The target was a DUF6841 domain-containing protein from Paracoccaceae.

Target sequence: MAREIETFIEGYRKSLGEGDIESVVAAYRLPLPVIRPDRTVMVTEARVLHAEITKIIDTYRWAGMRTIAIGGLRIDGFDPGMHMVSLTWRPLNEIGEEVAAVDVTYAVRRTMGGARIAAVVAHNEERRRDPLISAWYHQLTSQVAEARRGKT

Starting minibinder sequence: SPEEKAKRFPELMEQFRAGAAKIYDLIEQIKKAKGAERSRLMNELFDAMNEAFSIAQQTIAVYQGTEEEARGLDEIAEQAKTIYEQVMAIMN

Backbone model:
């Protein structure tokens, strides 16, 4: 039971780190509540979920993500069919430095087709975004400088 | 095509300027906000920065090296620095 959930999370981690949008999207069930400190957003359409996942992956990529690590993994089972999974996503650049640290909790439900994420709790939204802001600036100015050198 | 790129560049610059204006507006709102409202606005700011990054990359992709276009890219770099400094200031 916990081994199945751990396997599911590791598969999701791999897909996220590889930028495999389709596999990441496939890990979710719709309708999907996304619970934030100030509101709940219901994602009901696959195309909307796909767009949101694309944004997340694109953000990590422009920040320099080469791999993604899990921190603080906790799996709390309520019964054989439902688990709460808490973790920190730690996208890492090529020298192993964090470009972000994002705390999330998932409600993971077993279905006949396997484990699926049935709800997302986005917490600690203000936590440690300064590496992403720094990467945004340095990547953008570096790309401008490169373009200017190449076409003077 | 070079002709298409030349037409796209000023359009993308206007989109980037609009994106930067949205970012500055969000920064001003965040300065006045607390608690959950501030958290929501910070998420909106991050999304706006991501959108502006994408527009800037598209602008670079159609850059052909004219003097006018070079000034456009320099504007992007100057705005990126200003935005970075202001965002870091509200985070600390």
């Amino acid at each position: 039971m916990a081994r199945e959930i751990e396997t599911f999370i590791e598969g999701y981690r791999k897909s996220l780190g590889e930028g495999d949008i389709e596999s990441v999207v496939a890990a979710y069930r719709l309708p999907l509540p996304v619970i934030r400190p100030d509101r709940t957003v219901m994602v009901t359409e696959a195309r909307v979920l796909h767009a949101e996942i694309t944004k997340i992956i694109d953000t990590y990529r422009w920040a320099g993500m080469r791999t993604i690590a899990i921190g603080g993994l906790r799996i709390d089972g309520f019964d054989p069919g439902m688990h709460m999974v808490s973790l920190t996503w730690r996208p890492l650049n090529e020298i192993g430095e964090e470009v972000a640290a994002v705390d999330v909790t998932y409600a993971v439900r077993r279905t006949m087709g396997g484990a699926r994420i049935a709800a997302v709790v986005a917490h600690n939204e203000e936590r440690r975004r300064d590496p992403l802001i720094s990467a945004w600036y340095h990547q953008l100015t570096s790309q401008v400088a490169e373009a200017r050198r190449g076409k003077t | 095509s070079p002709e298409e790129k030349a037409k796209r560049f000023p359009e993308l610059m206007e989109q980037f300027r609009a994106g930067a204006a949205k970012i500055y507006d969000l920064i001003e709102q965040i300065k006045k906000a607390k608690g959950a409202e501030r958290s929501r606005l910070m998420n909106e700011l991050f999304d706006a920065m991501n959108e502006a990054f994408s527009i800037a990359q598209q602008t670079i992709a159609v850059y052909q090296g004219t003097e006018e276009e070079a000034r456009g890219l320099d504007e992007i770099a100057e705005q990126a620095k200003t935005i970075y400094e202001q965002v870091m200031a509200i985070m600390n």

All structures and binding effects described here were computed rather than measured, and they could be mistaken.

The first candidate carried N43D and M88R. Its predicted hold on the target was tighter, and both replacements were kept. On binder helix 2, Asn43 had hydrogen-bonded to the target's Glu125 and Arg129, whereas Asp43 formed salt bridges with Arg36, Arg39 and Arg129. On helix 3, Met88 had rested against target Ile133, and Arg88 paired with target Asp130. Each new charge met an opposite one, which plausibly explained the gain, though their shares could not be separated.

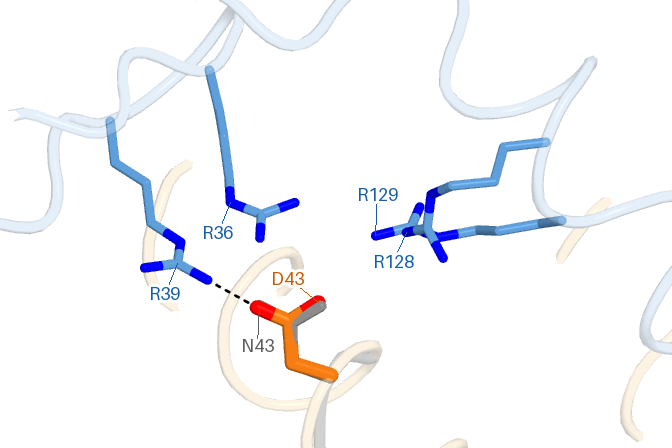
N43D beside target Arg36, Arg39, Arg128 and Arg129, with the old binder laid onto the new pose, the old side chain gray, the new one orange and target residues blue. The close-ups each come from a single predicted structure, whose polar contacts are dashed; only those that persist from model to model count as bonds in the text.

F53L together with A77M was computed to be unfavorable, and neither was retained. Leu53 kept the contacts of Phe53 with target Trp62, Trp136, Gln139 and Leu140. Met77 settled against target Thr141 and Val144, which Ala77 had only grazed, while binder Ile76 lost Val144. Leucine may have filled the space by the tryptophans less well than a flat aromatic ring, but the bulkier Met77 could also have been responsible.

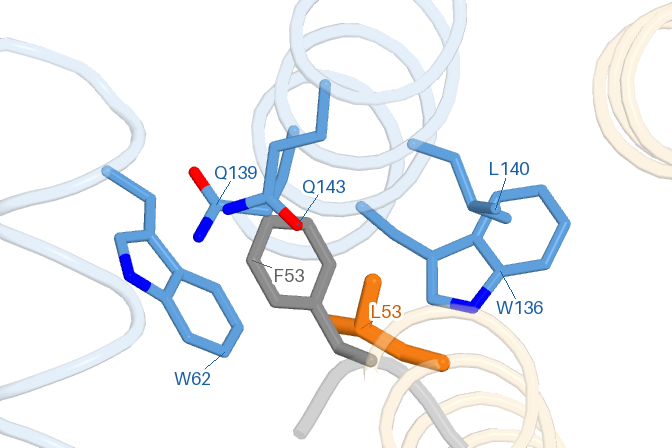
F53L among target Trp62, Trp136, Gln139, Leu140 and Gln143.

With D43N and F53K, the modelled complex was looser than with the best design so far, and both were dropped. Asn43 lost the arginine salt bridges and merely brushed target Arg61. Lys53 lay against target Trp136 and Leu140 and hydrogen-bonded to Gln139, but no longer reached Trp62. Binder Asp47 also lost its salt bridge to target Lys55. Removing a well-matched charge and putting another into a largely nonpolar site were both likely costs.

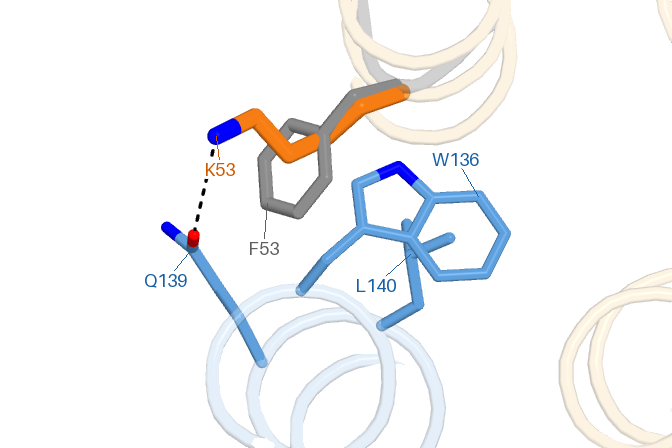
F53K near target Trp136, Gln139 and Leu140, with the old binder laid onto the new pose.

N50L and I83L pushed predicted binding downward and were set aside. Asn50 had hydrogen-bonded to target Thr59 and Trp62; Leu50, whose side chain cannot make such bonds, leaned on Lys55 and Trp62. Binder position 83 touched target Trp136 with either side chain. Leucine may have fitted poorly at position 50, although the altered branching at 83 could not be ruled out.

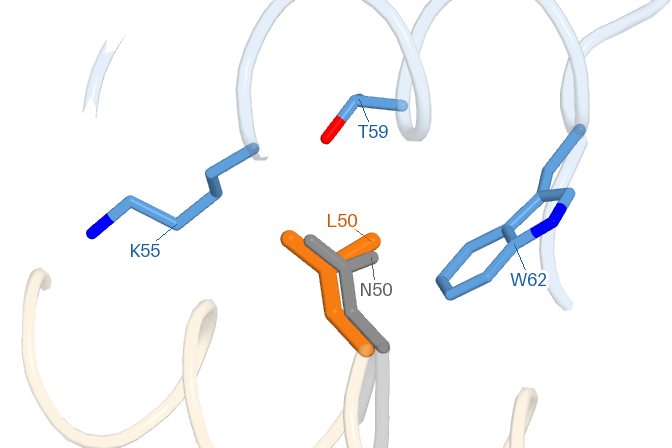
N50L next to target Lys55, Thr59 and Trp62.

According to the model, I60L likely had no effect on binding, so Ile60 stayed. Both isomers lay against target Gln143 and Val144, and an added contact between binder Tyr63 and target Lys151 brought no evident benefit. This site seemed indifferent to where the nonpolar side chain branched.

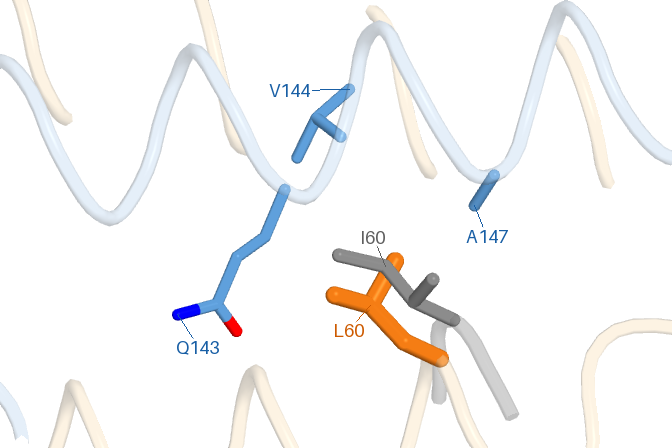
I60L alongside target Gln143, Val144 and Ala147.

Within the binder, N50G and A56V increased predicted affinity, and this candidate became the best design so far. Gly50 gave up the hydrogen bonds to target Thr59 and Trp62, retaining only glancing contact with Trp62 and Trp136. Val56 met target Leu140 as alanine had, but with more nonpolar surface. Binder Phe53, Ile60 and Ala80 gained contacts with target Gln143, Ala147 and Tyr137, respectively, while binder Ile76 lost Leu140 and Val144. Less bulk at 50 and more at 56 may together have seated the helices better. The Asn50 hydrogen bonds were evidently dispensable in this combination.

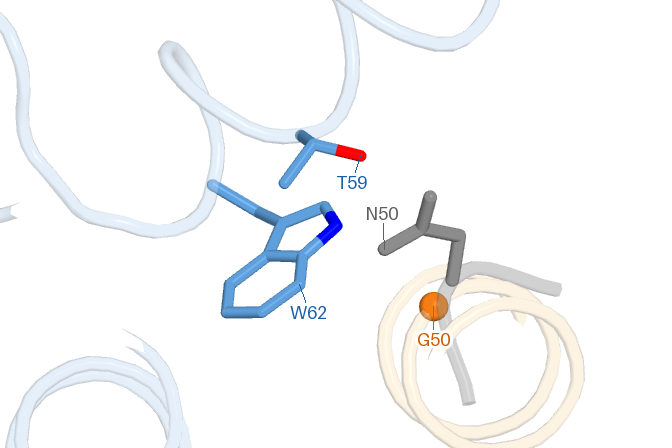
N50G by target Thr59 and Trp62.

The next replacements were I60V and D74S. The binder's computed hold was neither tighter nor looser, and they were not adopted. Val60 kept target Ala147 but fell short of Gln143 and Val144, and Ser74 made a hydrogen bond to target Arg148 in place of a salt bridge. Binder Gln57 and Ala70 also lost their contacts with Gln143 and Arg148, respectively. Such losses at no apparent cost suggested that this end of the interface was forgiving.

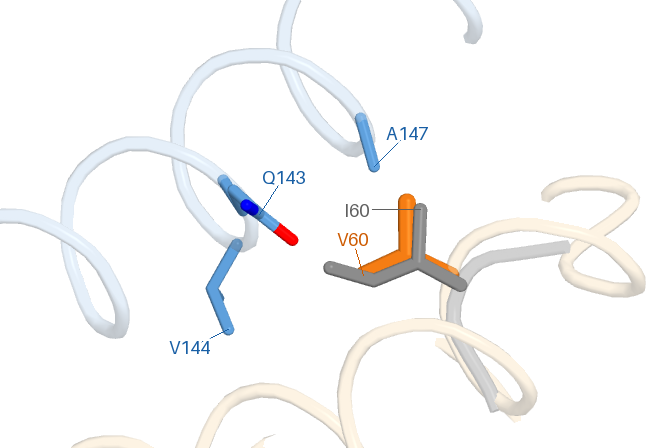
I60V facing target Gln143, Val144 and Ala147.

Y84K was predicted to be favorable and was carried forward. Like the tyrosine, Lys84 lay along target Ile133 and Tyr137, as lysine's long hydrocarbon stem allows, and binder Arg88 gained a hydrogen bond to target Ser134. Because the replacement came alone, the gain belonged to it. The slimmer, more flexible side chain may have helped Arg88 settle, but the contacts at position 84 itself did not explain the difference.

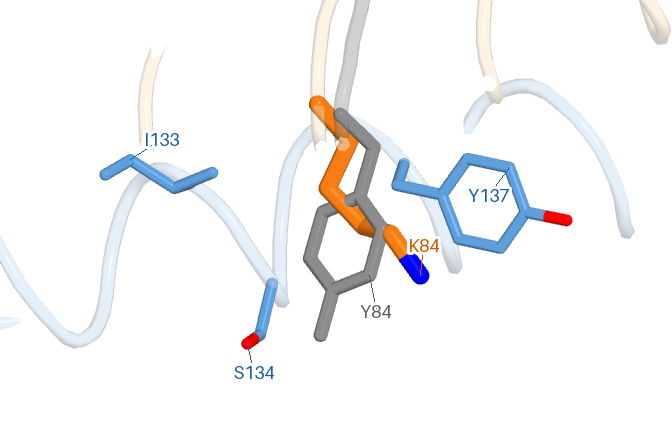
Y84K beside target Ile133, Ser134 and Tyr137.

The complex bearing F53E and R88E was expected to be far looser than with the best design so far, and the pair was discarded. Phe53 had nestled among target Trp62, Trp136, Gln139, Leu140 and Gln143, whereas Glu53 only skimmed part of that site. Glu88 lost the salt bridge to target Asp130 and the hydrogen bond to Ser134, and hardly reached Ile133. A carboxylate is costly to bury among nonpolar groups, and one near Asp130 risks repulsion, so either replacement could have hurt.

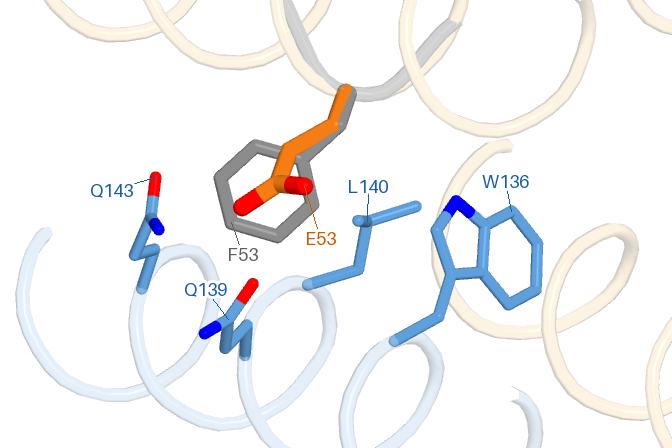
F53E near target Trp136, Gln139, Leu140 and Gln143, with the old binder laid onto the new pose.

I90V moved predicted binding essentially nowhere, and Ile90 remained. Neither side chain made a lasting contact with the target, so trimming a carbon from this part of helix 3 presumably left the interface undisturbed.

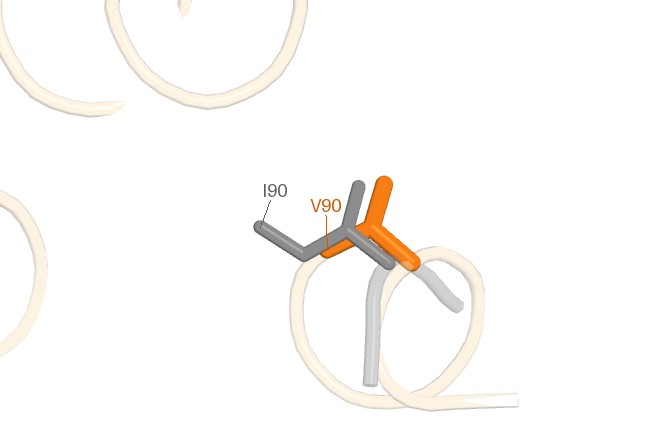
I90V, with no target residue close enough to be drawn.

By the model's account, R40Y likely left binding unchanged, and it was not taken up. Binder Arg40 had sat close to the like charge of target Arg39. Tyr40 rested against that arginine instead, and binder Ser39 gained a hydrogen bond to it. These contacts looked better without improving the outcome, perhaps because water had already screened much of the repulsion.

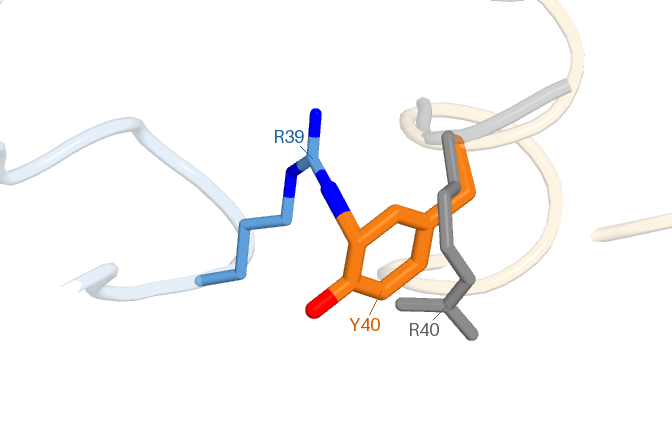
R40Y next to target Arg39.

F53T combined with K84Y sharply decreased the binder's computed affinity, and neither was kept. The short Thr53 touched target Trp62 and hydrogen-bonded to Trp136, but lost Gln139, Leu140 and Gln143. Binder Gln57 and Ala80 also parted from Gln143 and Leu140, respectively. Tyr84 still met target Ile133 and Tyr137, though it undid an earlier gain. That reversal probably accounted for some of the loss, and the missing ring at 53 plausibly deepened it.

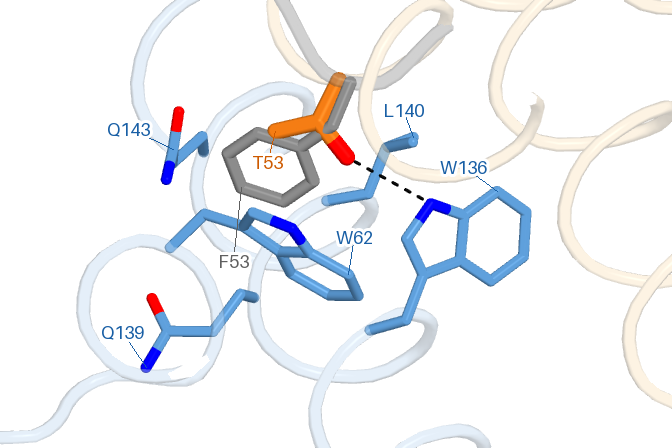
F53T among target Trp62, Trp136, Gln139, Leu140 and Gln143.

Another candidate paired D43Q with A80R. Its predicted hold was far looser, and it was dropped. The model could not place this binder on the target with confidence, so there were no new contacts to read. Beforehand, Asp43 had paired with target Arg36, Arg39, Arg128 and Arg129, and Ala80 had been tucked against target Trp136, Tyr137 and Leu140. Glutamine removed the negative charge, and arginine was probably too large for the alanine's space, but the damage could not be apportioned.

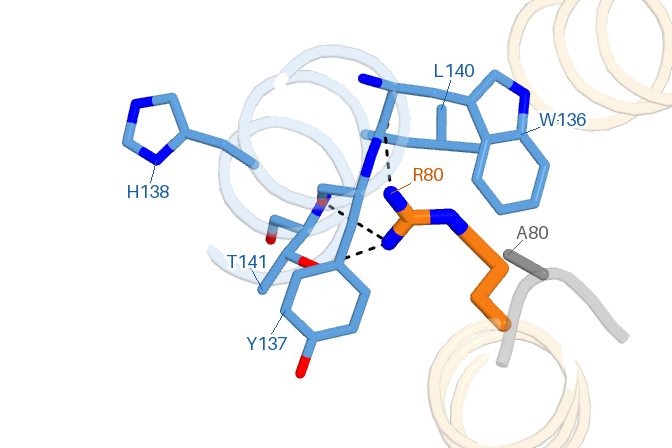
A80R with target Trp136, Tyr137, His138, Leu140 and Thr141.

S39A with F46W was strongly unfavorable in the prediction and went no further. Binder position 39 had only faint contact with the target before and after. Trp46 kept the contacts of Phe46 with target Arg129, Leu132 and Ile133 and added Trp62. Binder Arg38 gained a salt bridge to target Glu126, while binder Met42 lost Arg129. The contacts did not account for so large a loss; the bigger ring may have strained the seating of helix 2, or the serine may have mattered more than it appeared to.

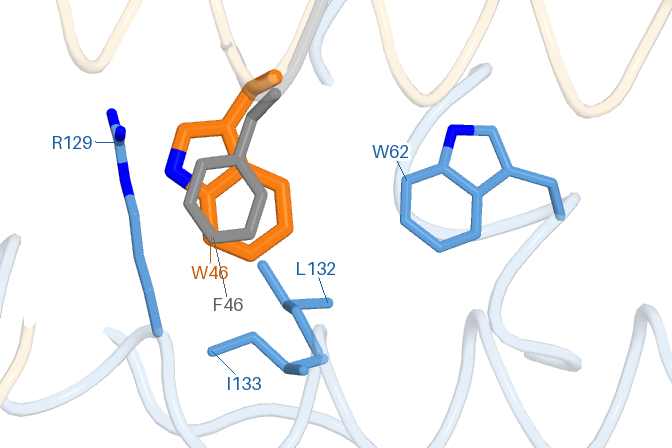
F46W amid target Trp62, Arg129, Leu132 and Ile133.

With D43N and V56I, the modelled complex was much looser than with the best design so far, which therefore stood. Asn43 offered a hydrogen bond to target Arg129 where aspartate had made salt bridges across the arginine cluster. Ile56 still touched target Leu140, but binder Phe53 and Gln57 both lost target Gln143. Since asparagine nearly matches aspartate in shape, the missing charge was a likely cause, possibly compounded by crowding at 56.

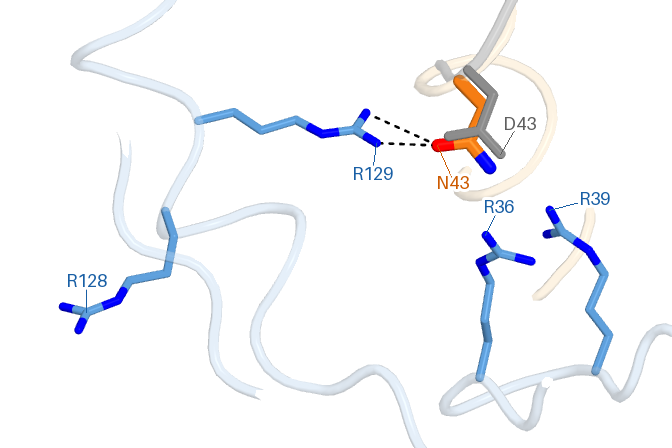
D43N facing target Arg36, Arg39, Arg128 and Arg129.

G50D and K84Y drove predicted binding steeply downward, and both were rejected. Asp50 scarcely reached target Trp136, while Tyr84 kept target Ile133 and Tyr137 and added Ser134. Contacts shifted along helix 2: binder Ala36, Met42 and Asp43 lost target Asp38, Arg129 and Arg36, respectively, and binder Arg38 paired with Glu126. Beyond the expected cost of restoring tyrosine, a carboxylate without a partner at 50 may have disturbed the fit.

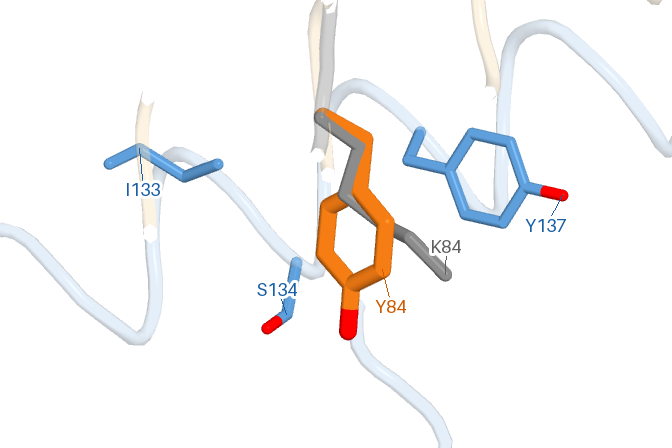
K84Y by target Ile133, Ser134 and Tyr137, with the old binder laid onto the new pose.

From what the model showed, M91Q likely made no difference to binding, and Met91 stayed. Methionine had lain against target Arg129 and Ile133, whereas glutamine hydrogen-bonded to the backbone of target Glu126. The polar contact may have offset the lost nonpolar ones, or the position may simply have contributed little.

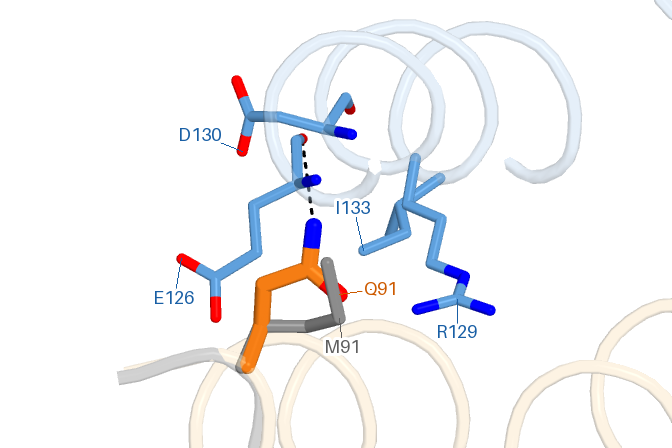
M91Q near target Glu126, Arg129, Asp130 and Ile133.

In the binder, M42I and V87A raised predicted affinity, and both were kept. Ile42 rested on target Arg129 as methionine had, and Ala87 on target Ile133 as valine had. Binder Met49 gained Ile133, but Ala80 lost target Leu140, and the salt bridges from binder Asp43 to Arg129 and from binder Arg88 to Asp130 disappeared. The shorter side chains might have allowed a closer fit around Ile133, though the contacts gave no clear explanation and neither replacement was tried alone.

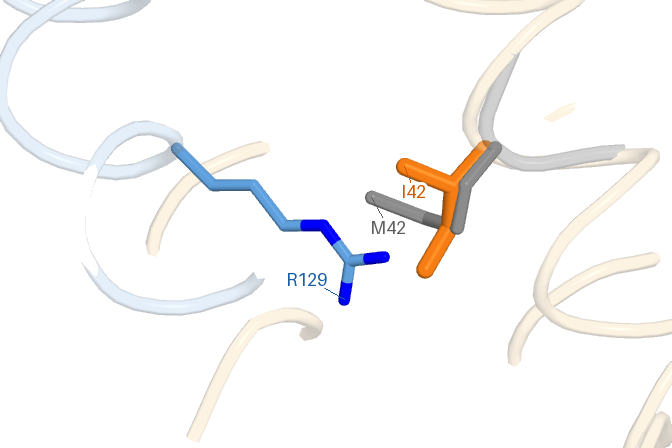
M42I against target Arg129.

That candidate was the best overall, carrying M42I, N43D, N50G, A56V, Y84K, V87A and M88R. It was predicted to bind far better than the starting design, and its interface was modelled with confidence.

Final sequence: SPEEKAKRFPELMEQFRAGAAKIYDLIEQIKKAKGAERSRLIDELFDAMGEAFSIVQQTIAVYQGTEEEARGLDEIAEQAKTIKEQARAIMN

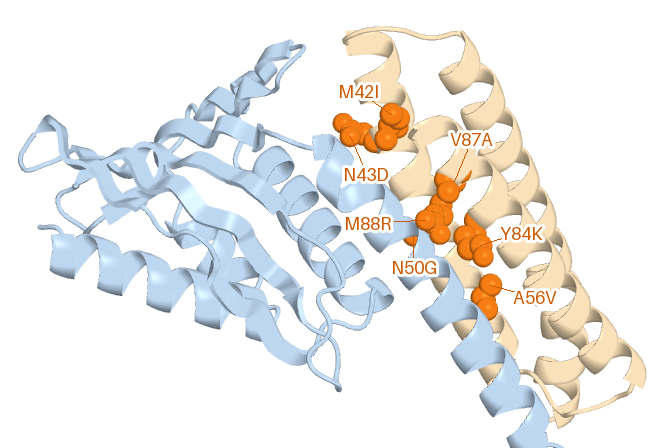
The whole final complex, with the target pale blue, the binder pale orange and the side chains that differ from the start as orange spheres.

Taken together, the predictions favored a binder with aspartate at 43, facing the target's arginine cluster around Arg36 and Arg39, and phenylalanine at 53, among target Trp62, Trp136 and Leu140. Every candidate that changed Asp43 to an amide, or Phe53 to leucine, lysine, glutamate or threonine, fared worse. Each also carried another replacement, so the case rested on consistency. Along target Ile133 and Tyr137, the predictions preferred lysine to tyrosine at binder position 84, the only gain traced to a single replacement. On evidence from pairs, they also favored glycine at 50, valine at 56, isoleucine at 42, alanine at 87 and arginine at 88.

The changes to avoid, again judged from pairs, were extra bulk at binder Phe46, Val56 and Ala80, leucine at 50, and negative charge at 50, 53 or 88. Binder positions 40, 60, 74, 90 and 91 tolerated the replacements tried without benefiting from them. Added contacts alone were a poor guide: the predictions favored a negative charge at the target's arginines, an aromatic ring by its tryptophans, and compact side chains where the helices met.